# Substitutions in a nanobody against a molluscan fatty-acid binding protein

The target is a cytosolic fatty-acid binding proteins domain-containing protein from Mollusca.

Target sequence, possibly a single domain: MAEKFVGHWKLEKSDNFDEYMKSMGVNVILRKVGNSITNYEEIRVDGDNWEIYITSTFKNQTLKFKLGEEIDETTMDGRKCKSTFTFEDNKLIQIQKGIKSGECDSHMARHIEGDDTLICTFRNIQKDIATVRTFKRYTP

Starting nanobody (VHH), numbered sequentially along the chain: QVQLQESGGGLVQAGGSLRLSCAVSGIAVSRLTVYWYRQAPGKQRELVAIITLDDFTAYADSAKGRFTISRDNTKNTVYLQMDNLKPEDTAVYYCNAEFGTRSYWGQGTQVTVSS

In silico complex, binder last:
């Protein structure tokens, strides 16, 4: 149920995130930042319209989208991408396509475990390198 | 209007030091993640240092141990202290900041390191 995604989420841990970022071409300085800061996500859902507010001490990002409609996205590390979101089998699926020649694409899945755990699995499609990032629900 | 202005560049002998300043107007520097880039003639622009909102710092390998980025909120300024300078550090140095979806750049300051 998409309603389970609604709320405030704090990053608890990341598995293989440095290798995923390296595979996506993120430079070493920005990888050091990414590995050292924590992230928060606030998710809002209104039918097919979703908003994800990603915040950190590095940078903030807002994703506003309608399921099935492609949007322009600039990633936290500055890559310009085209992203399309769908909701399948209680997972929010994002296909993030690189725009520049040689850039990789990412399959980014979010799902809820229990009532309090948001699992984000991000996979470089071309290189089959994935990270799992675990968020816990919190009250701000 | 947010503006960034670099200063402190110049000619220095190898082994010497310079302190670059990035003066910020139109917004409190404490609200910005600030980057230092450099670009040598004929080369691509290279990220050399970053300072985040919570003062976490990171450096390119070419700058590690020699450059220090810092923030002074009372002067609304970010600094790049460059020690033990080498001829390969010769470049135009730019400060850059992002706030929201906007990116702000200074005009650059030239650093020239003679042997």
């Amino acid at each position: 149920m998409a309603e389970k995604f609604v709320g405030h989420w704090k990053l608890e841990k990341s598995d293989n995130f440095d290798e995923y970022m390296k595979s996506m071409g993120v430079n070493v300085i920005l990888r050091k930042v990414g590995n050292s800061i924590t992230n928060y996500e606030e998710i809002r859902v209104d039918g097919d319209n979703w908003e994800i507010y990603i915040t950190s001490t590095f940078k903030n990002q807002t994703l506003k989208f309608k399921l099935g409609e492609e949007i322009d996205e600039t990633t936290m590390d500055g890559r310009k991408c085209k992203s399309t979101f769908t909701f399948e089998d209680n997972k929010l699926i994002q296909i993030q396509k690189g725009i520049k020649s040689g850039e990789c694409d990412s399959h980014m899945a979010r799902h809820i475990e229990g009532d309090d755990t948001l699992i984000c699995t991000f996979r470089n499609i071309q290189k089959d390198i994935a990270t799992v990032r675990t968020f816990k629900r919190y009250t701000p | 209007q947010v503006q960034l202005q670099e200063s402190g560049g110049g000619l220095v002998q190898a082994g010497g030091s310079l302190r670059l300043s990035c003066a910020v107007s139109g917004i409190a520097v404490s609200r910005l993640t600030v980057y230092w880039y450099r670009q040598a003639p004929g080369k691509q622009r290279e990220l050399v240092a970053i300072i985040t909102l919570d003062d976490f710092t990171a450096y390119a390998d070419s700058a590690k141990g020699r450059f220090t980025i810092s923030r002074d909120n009372t002067k609304n300024t970010v600094y790049l202290q460059m020690d033990n300078l080498k001829p390969e550090d010769t470049a135009v140095y730019y400060c850059n900041a992002e706030f929201g979806t906007r990116s702000y750049w200074g005009q650059g300051t030239q650093v020239t390191v003679s042997s």

All structures here are predicted, and every binding outcome is computed from them rather than measured.

1. If I50->L/T52->V were made in the binder, binding would probably be severely compromised. Both positions lie in CDR2, where I50 rests against target I29, V33 and F58, and T52 against target V33. The candidate cannot be placed reliably on the target, so its contacts are unknown. Both new side chains are hydrophobic, which suggests that this nonpolar patch demands a particular shape as well, although neither substitution can be blamed alone. The starting design remains the incumbent, the best design so far.

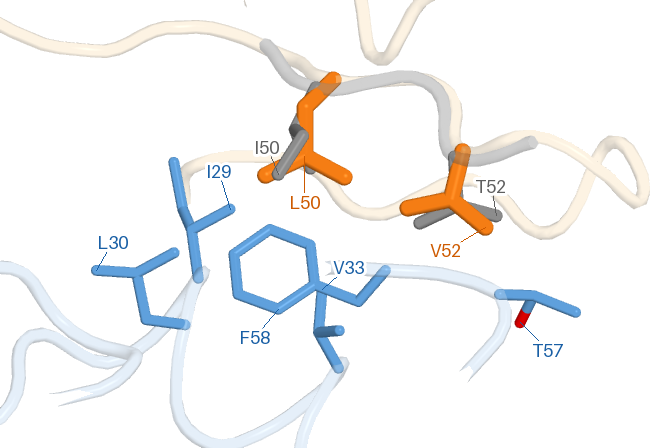
Binder I50->L/T52->V beside target I29, L30, V33, T57 and F58, with old side chains in gray, new ones in orange and target residues in blue. The close-ups each come from a single predicted structure, whose polar contacts are dashed; only those that persist from model to model count as bonds in the text.

2. The predicted consequence of F56->V is weakened binding. In the incumbent, this CDR2 ring lies across K32, V33 and S36 of a target helix. The valine candidate has no dependable binding geometry, but a short, branched side chain plausibly cannot cover the stretch of helix that phenylalanine spans. F56 stays.

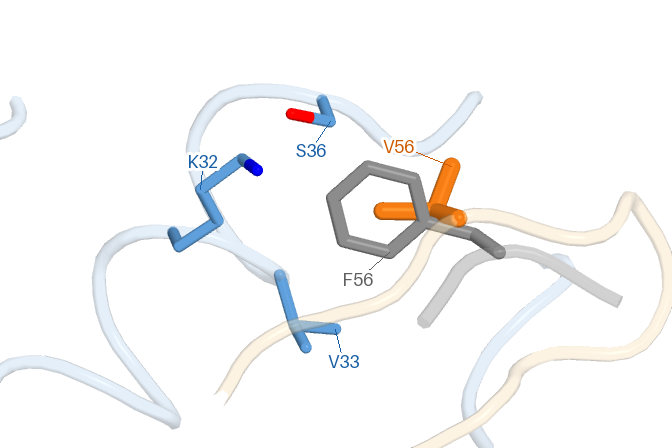
Binder F56->V with target K32, V33 and S36.

3. In this model, Y35->A/L53->W appears to leave the binder far worse at binding the target. Y35 in CDR1 only grazes target L30, F58 and K59, while L53 in CDR2 packs against target T57 and shares a backbone-to-backbone hydrogen bond with it. The candidate's placement is uncertain. Alanine may remove support at the edge of the interface, or tryptophan may crowd the backbone pairing. Neither substitution is kept.

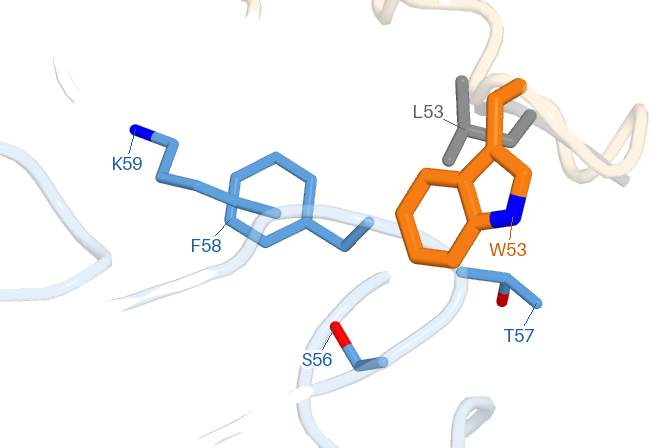
Binder L53->W, overlaid on the earlier design's pose, with target S56, T57, F58 and K59.

4. The computed effect of L53->N/F56->H on binding, judged against the incumbent, is a large reduction. Two hydrophobic CDR2 residues become more polar: L53, which meets target T57, and F56, which covers target K32, V33 and S36. No trustworthy complex emerges. Polar groups are costly to bury without hydrogen-bond partners, which could account for a loss at either site. The incumbent stands.

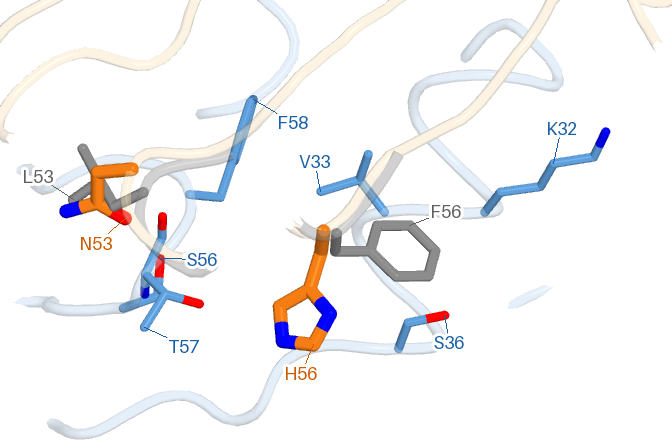
Binder L53->N/F56->H, overlaid on the earlier design's pose, with target K32, V33, S36, S56, T57 and F58.

5. The I50->V/A58->L/Y59->D candidate shows greatly reduced predicted binding. In the incumbent's CDR2, I50 contacts target I29, V33 and F58, A58 sits against target K32, and Y59 brushes target I29 and K32. The new arrangement is too uncertain to interpret. Valine may underfill the hydrophobic patch, leucine may need more room than alanine leaves, and aspartate introduces a charge, but their effects cannot be separated. All three are discarded.

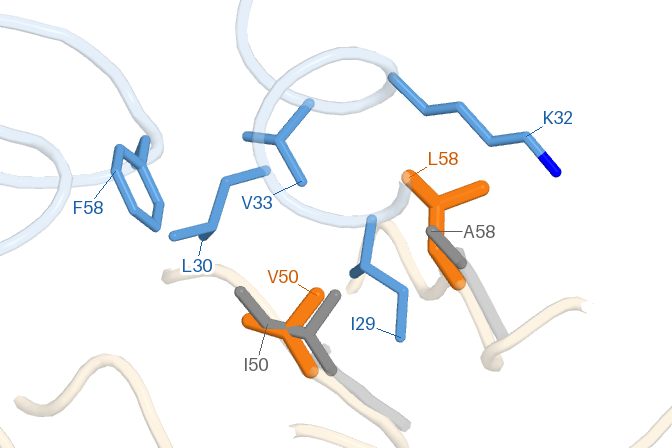
Binder I50->V/A58->L with target I29, L30, K32, V33 and F58.

6. The modelled binding verdict on T33->W/D54->Y/Y59->L is a sharp worsening. Binder T33 in CDR1 packs against target F58 and hydrogen-bonds to its backbone. In CDR2, D54 both touches and hydrogen-bonds to target T57, while Y59 makes only glancing contact with target I29 and K32. The candidate finds no convincing position. Large rings in place of two small polar residues could disrupt both hydrogen bonds, though the leucine may also contribute. The starting design is retained.

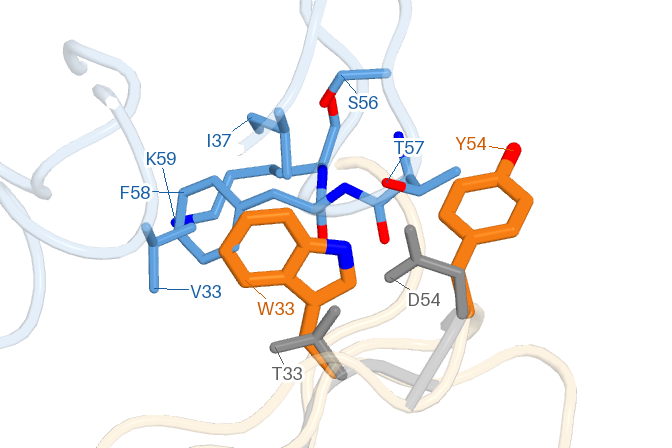
Binder T33->W/D54->Y, overlaid on the earlier design's pose, with target V33, I37, S56, T57, F58 and K59.

7. If T52->I/L53->I/D55->G were made in CDR2, binding would probably be improved. Where T52 reaches only target V33, I52 reaches target V33, T57 and F58. I53, however, loses the backbone hydrogen bond to target T57 and keeps only a light touch, and binder position 55 has no consistent target contact before or after. Fuller hydrophobic packing by I52 is a plausible source of the gain, but this candidate does not isolate it. All three substitutions pass into the new incumbent.

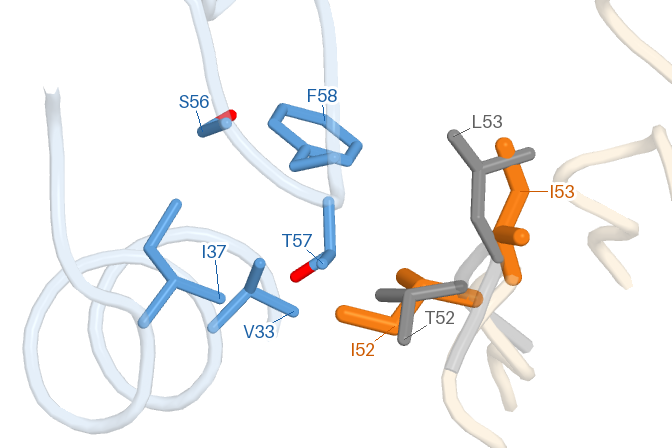
Binder T52->I/L53->I with target V33, I37, S56, T57 and F58.

8. The expected consequence of I52->T/I53->L is much weaker binding. These CDR2 reversions leave G55 in place. L53 recovers its packing and backbone hydrogen bond with target T57, and binder Y35 now leans on target F58. T52 retains target V33 and F58 but loses T57. The previous gain therefore seems to depend on one or both isoleucines, and the restored hydrogen bond does not make up for their removal. The incumbent keeps I52, I53 and G55.

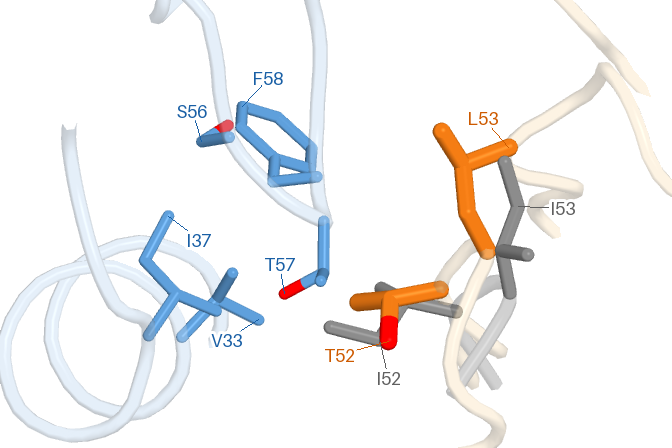
Binder I52->T/I53->L with target V33, I37, S56, T57 and F58.

9. In this model, D54->K appears to make the binder much poorer at binding the target. The CDR2 aspartate nestles against target T57 and hydrogen-bonds to it, whereas the lysine candidate cannot be positioned with confidence. A short hydrogen-bond acceptor has become a long, positively charged donor. The site seems to prefer aspartate's length or chemistry, a reading also consistent with the tyrosine in candidate 6. D54 is retained.

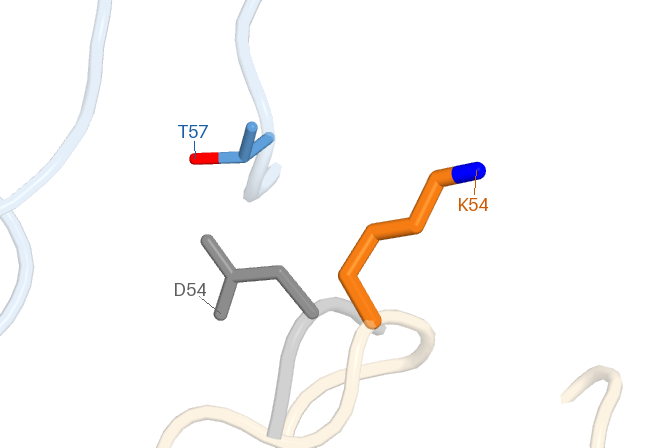
Binder D54->K with target T57.

10. The predicted effect of Y59->S on binding, judged against the incumbent, is an improvement. By this stage, Y59 in CDR2 hydrogen-bonds to target K32 through its own backbone, and serine preserves that bond. The differences arise nearby in the framework: binder D61 gains contact with target V28, and binder K64 no longer lies close to the similarly charged target K32. The smaller side chain may help indirectly, by letting this segment settle differently against the helix. S59 joins the incumbent.

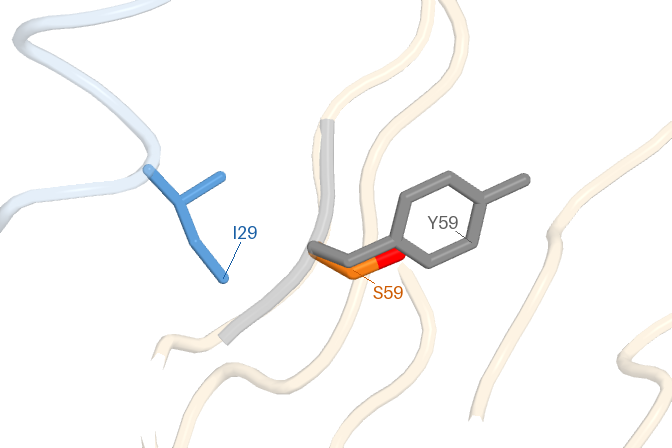
Binder Y59->S with target I29.

11. The F56->Y/S59->Y candidate shows sharply reduced binding in the prediction. In CDR2, Y56 maintains the ring's contacts with target K32, V33 and S36 and adds a hydrogen bond to the backbone of K32. Y59 keeps its backbone bond to that lysine, but binder D61 loses target V28, and binder K64 again approaches target K32. Undoing the previous gain probably explains some of the loss. The role of Y56 is not isolated, but its extra hydrogen bond does not rescue the pair, and neither substitution is adopted.

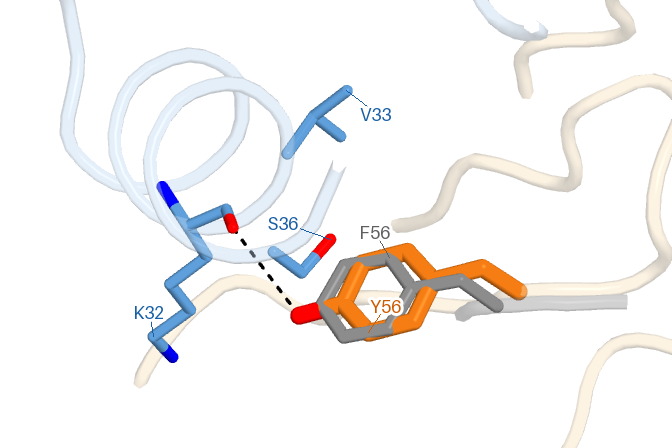
Binder F56->Y with target K32, V33 and S36.

12. For I50->M, the computed verdict is worsened binding. Methionine at this CDR2 position keeps the contacts with target I29, V33 and F58 and extends to target L30, while binder framework residue L47 loses its hold on L30. The longer, more flexible chain may simply displace a useful neighbor while costing more to immobilize. I50 stays.

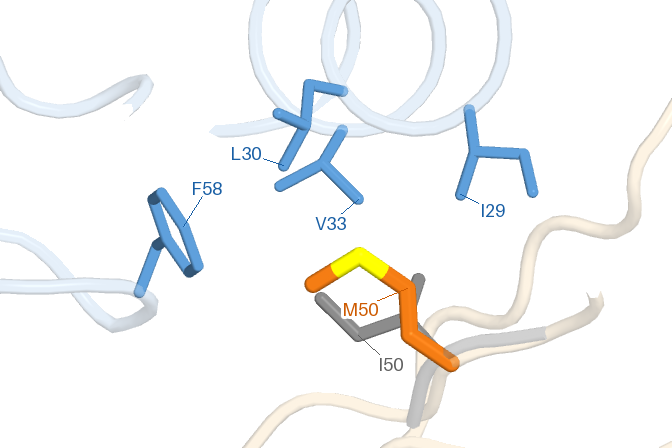
Binder I50->M with target I29, L30, V33 and F58.

13. If R31->K/E98->D were made, binding would probably be strengthened. Neither arginine nor lysine at position 31 in CDR1 contacts the target consistently, and D98 in CDR3 preserves the salt bridge that E98 makes with target K59. Elsewhere, binder I53 gains a backbone-to-backbone hydrogen bond with target T57, and binder A60 loses contact with target I29. The shorter acid may subtly reseat the binder, but the contacts do not settle which substitution matters. Both enter the incumbent.

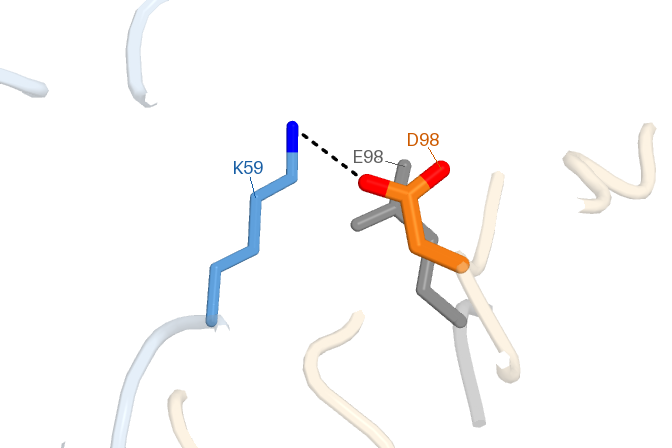
Binder E98->D with target K59.

14. The modelled consequence of D98->Q is weakened binding. Glutamine at this CDR3 position still touches target K59 but, being neutral, cannot form the salt bridge. Since both glutamate and aspartate make that bridge, loss of the negative charge is the likely cause. D98 is kept.

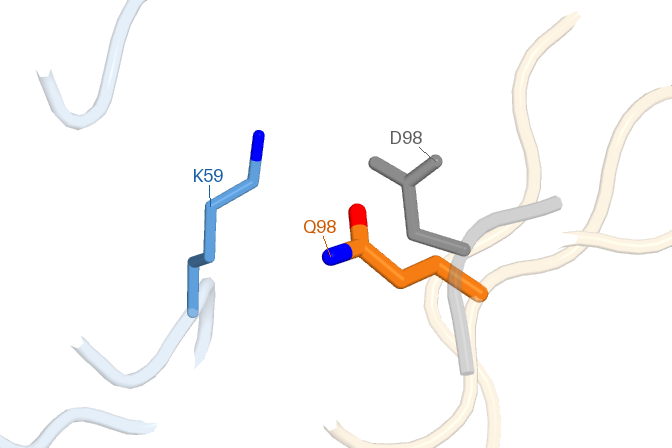
Binder D98->Q with target K59.

15. In this model, F56->H/A58->L/S59->V appears to leave the binder far less able to bind. All three CDR2 positions meet target K32 in the incumbent, F56 and A58 by packing and S59 through its backbone, and F56 also covers target V33 and S36. The candidate has no reliable orientation. H56 and L58 also occur in candidates 4 and 5, respectively, which hints that polarity at 56 or bulk at 58 suits the helix poorly, though neither is tested alone. The incumbent is unchanged.

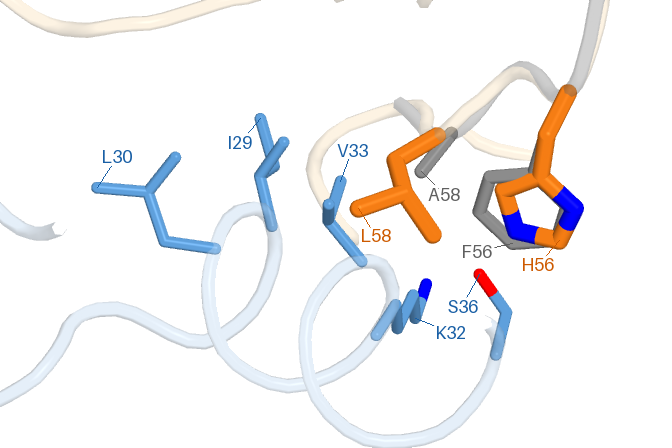
Binder F56->H/A58->L, overlaid on the earlier design's pose, with target I29, L30, K32, V33 and S36.

The best design overall is candidate 13, which carries R31->K/T52->I/L53->I/D55->G/Y59->S/E98->D. It is predicted to bind far better than the starting design, and its interface is modelled with confidence.

Final sequence: QVQLQESGGGLVQAGGSLRLSCAVSGIAVSKLTVYWYRQAPGKQRELVAIIIIDGFTASADSAKGRFTISRDNTKNTVYLQMDNLKPEDTAVYYCNADFGTRSYWGQGTQVTVSS

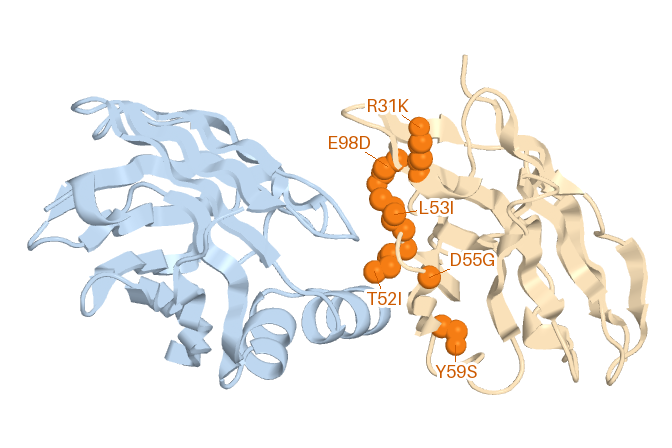
The whole final complex, with the target in pale blue, the binder in pale orange and the side chains that differ from the start as orange spheres.

The predictions favor a binder whose CDR2 fits closely over the hydrophobic surface formed by target I29, V33 and F58. Binder I50 and I52 cover this patch, with framework L47 alongside on target I29 and L30. Isoleucine is preferred to methionine at binder position 50, and the isoleucines at 52 and 53 are supported as a pair. Along the target helix, the favored binder has phenylalanine at 56 and small residues at 58 and 59.

Around this core, the predictions favor compact polar contacts. Binder T33 hydrogen-bonds to the backbone of target F58, binder D54 and the I53 backbone engage target T57, and an acid at binder position 98 pairs with target K59. In the final model, target K32 meets the binder's S59 backbone and forms a salt bridge with binder D61, although the like charge of binder K64 is again nearby.

The single substitutions that the predictions advise against are methionine at binder position 50, lysine at 54, valine at 56 and neutral glutamine at 98. Large rings at 33, 53 or 54, more polar rings at 56 and leucine at 58 also look unfavorable, on evidence from combinations only. An added contact or hydrogen bond does not by itself ensure better predicted binding, and the favored designs combine well-fitted hydrophobic side chains with the acids that face target T57 and K59.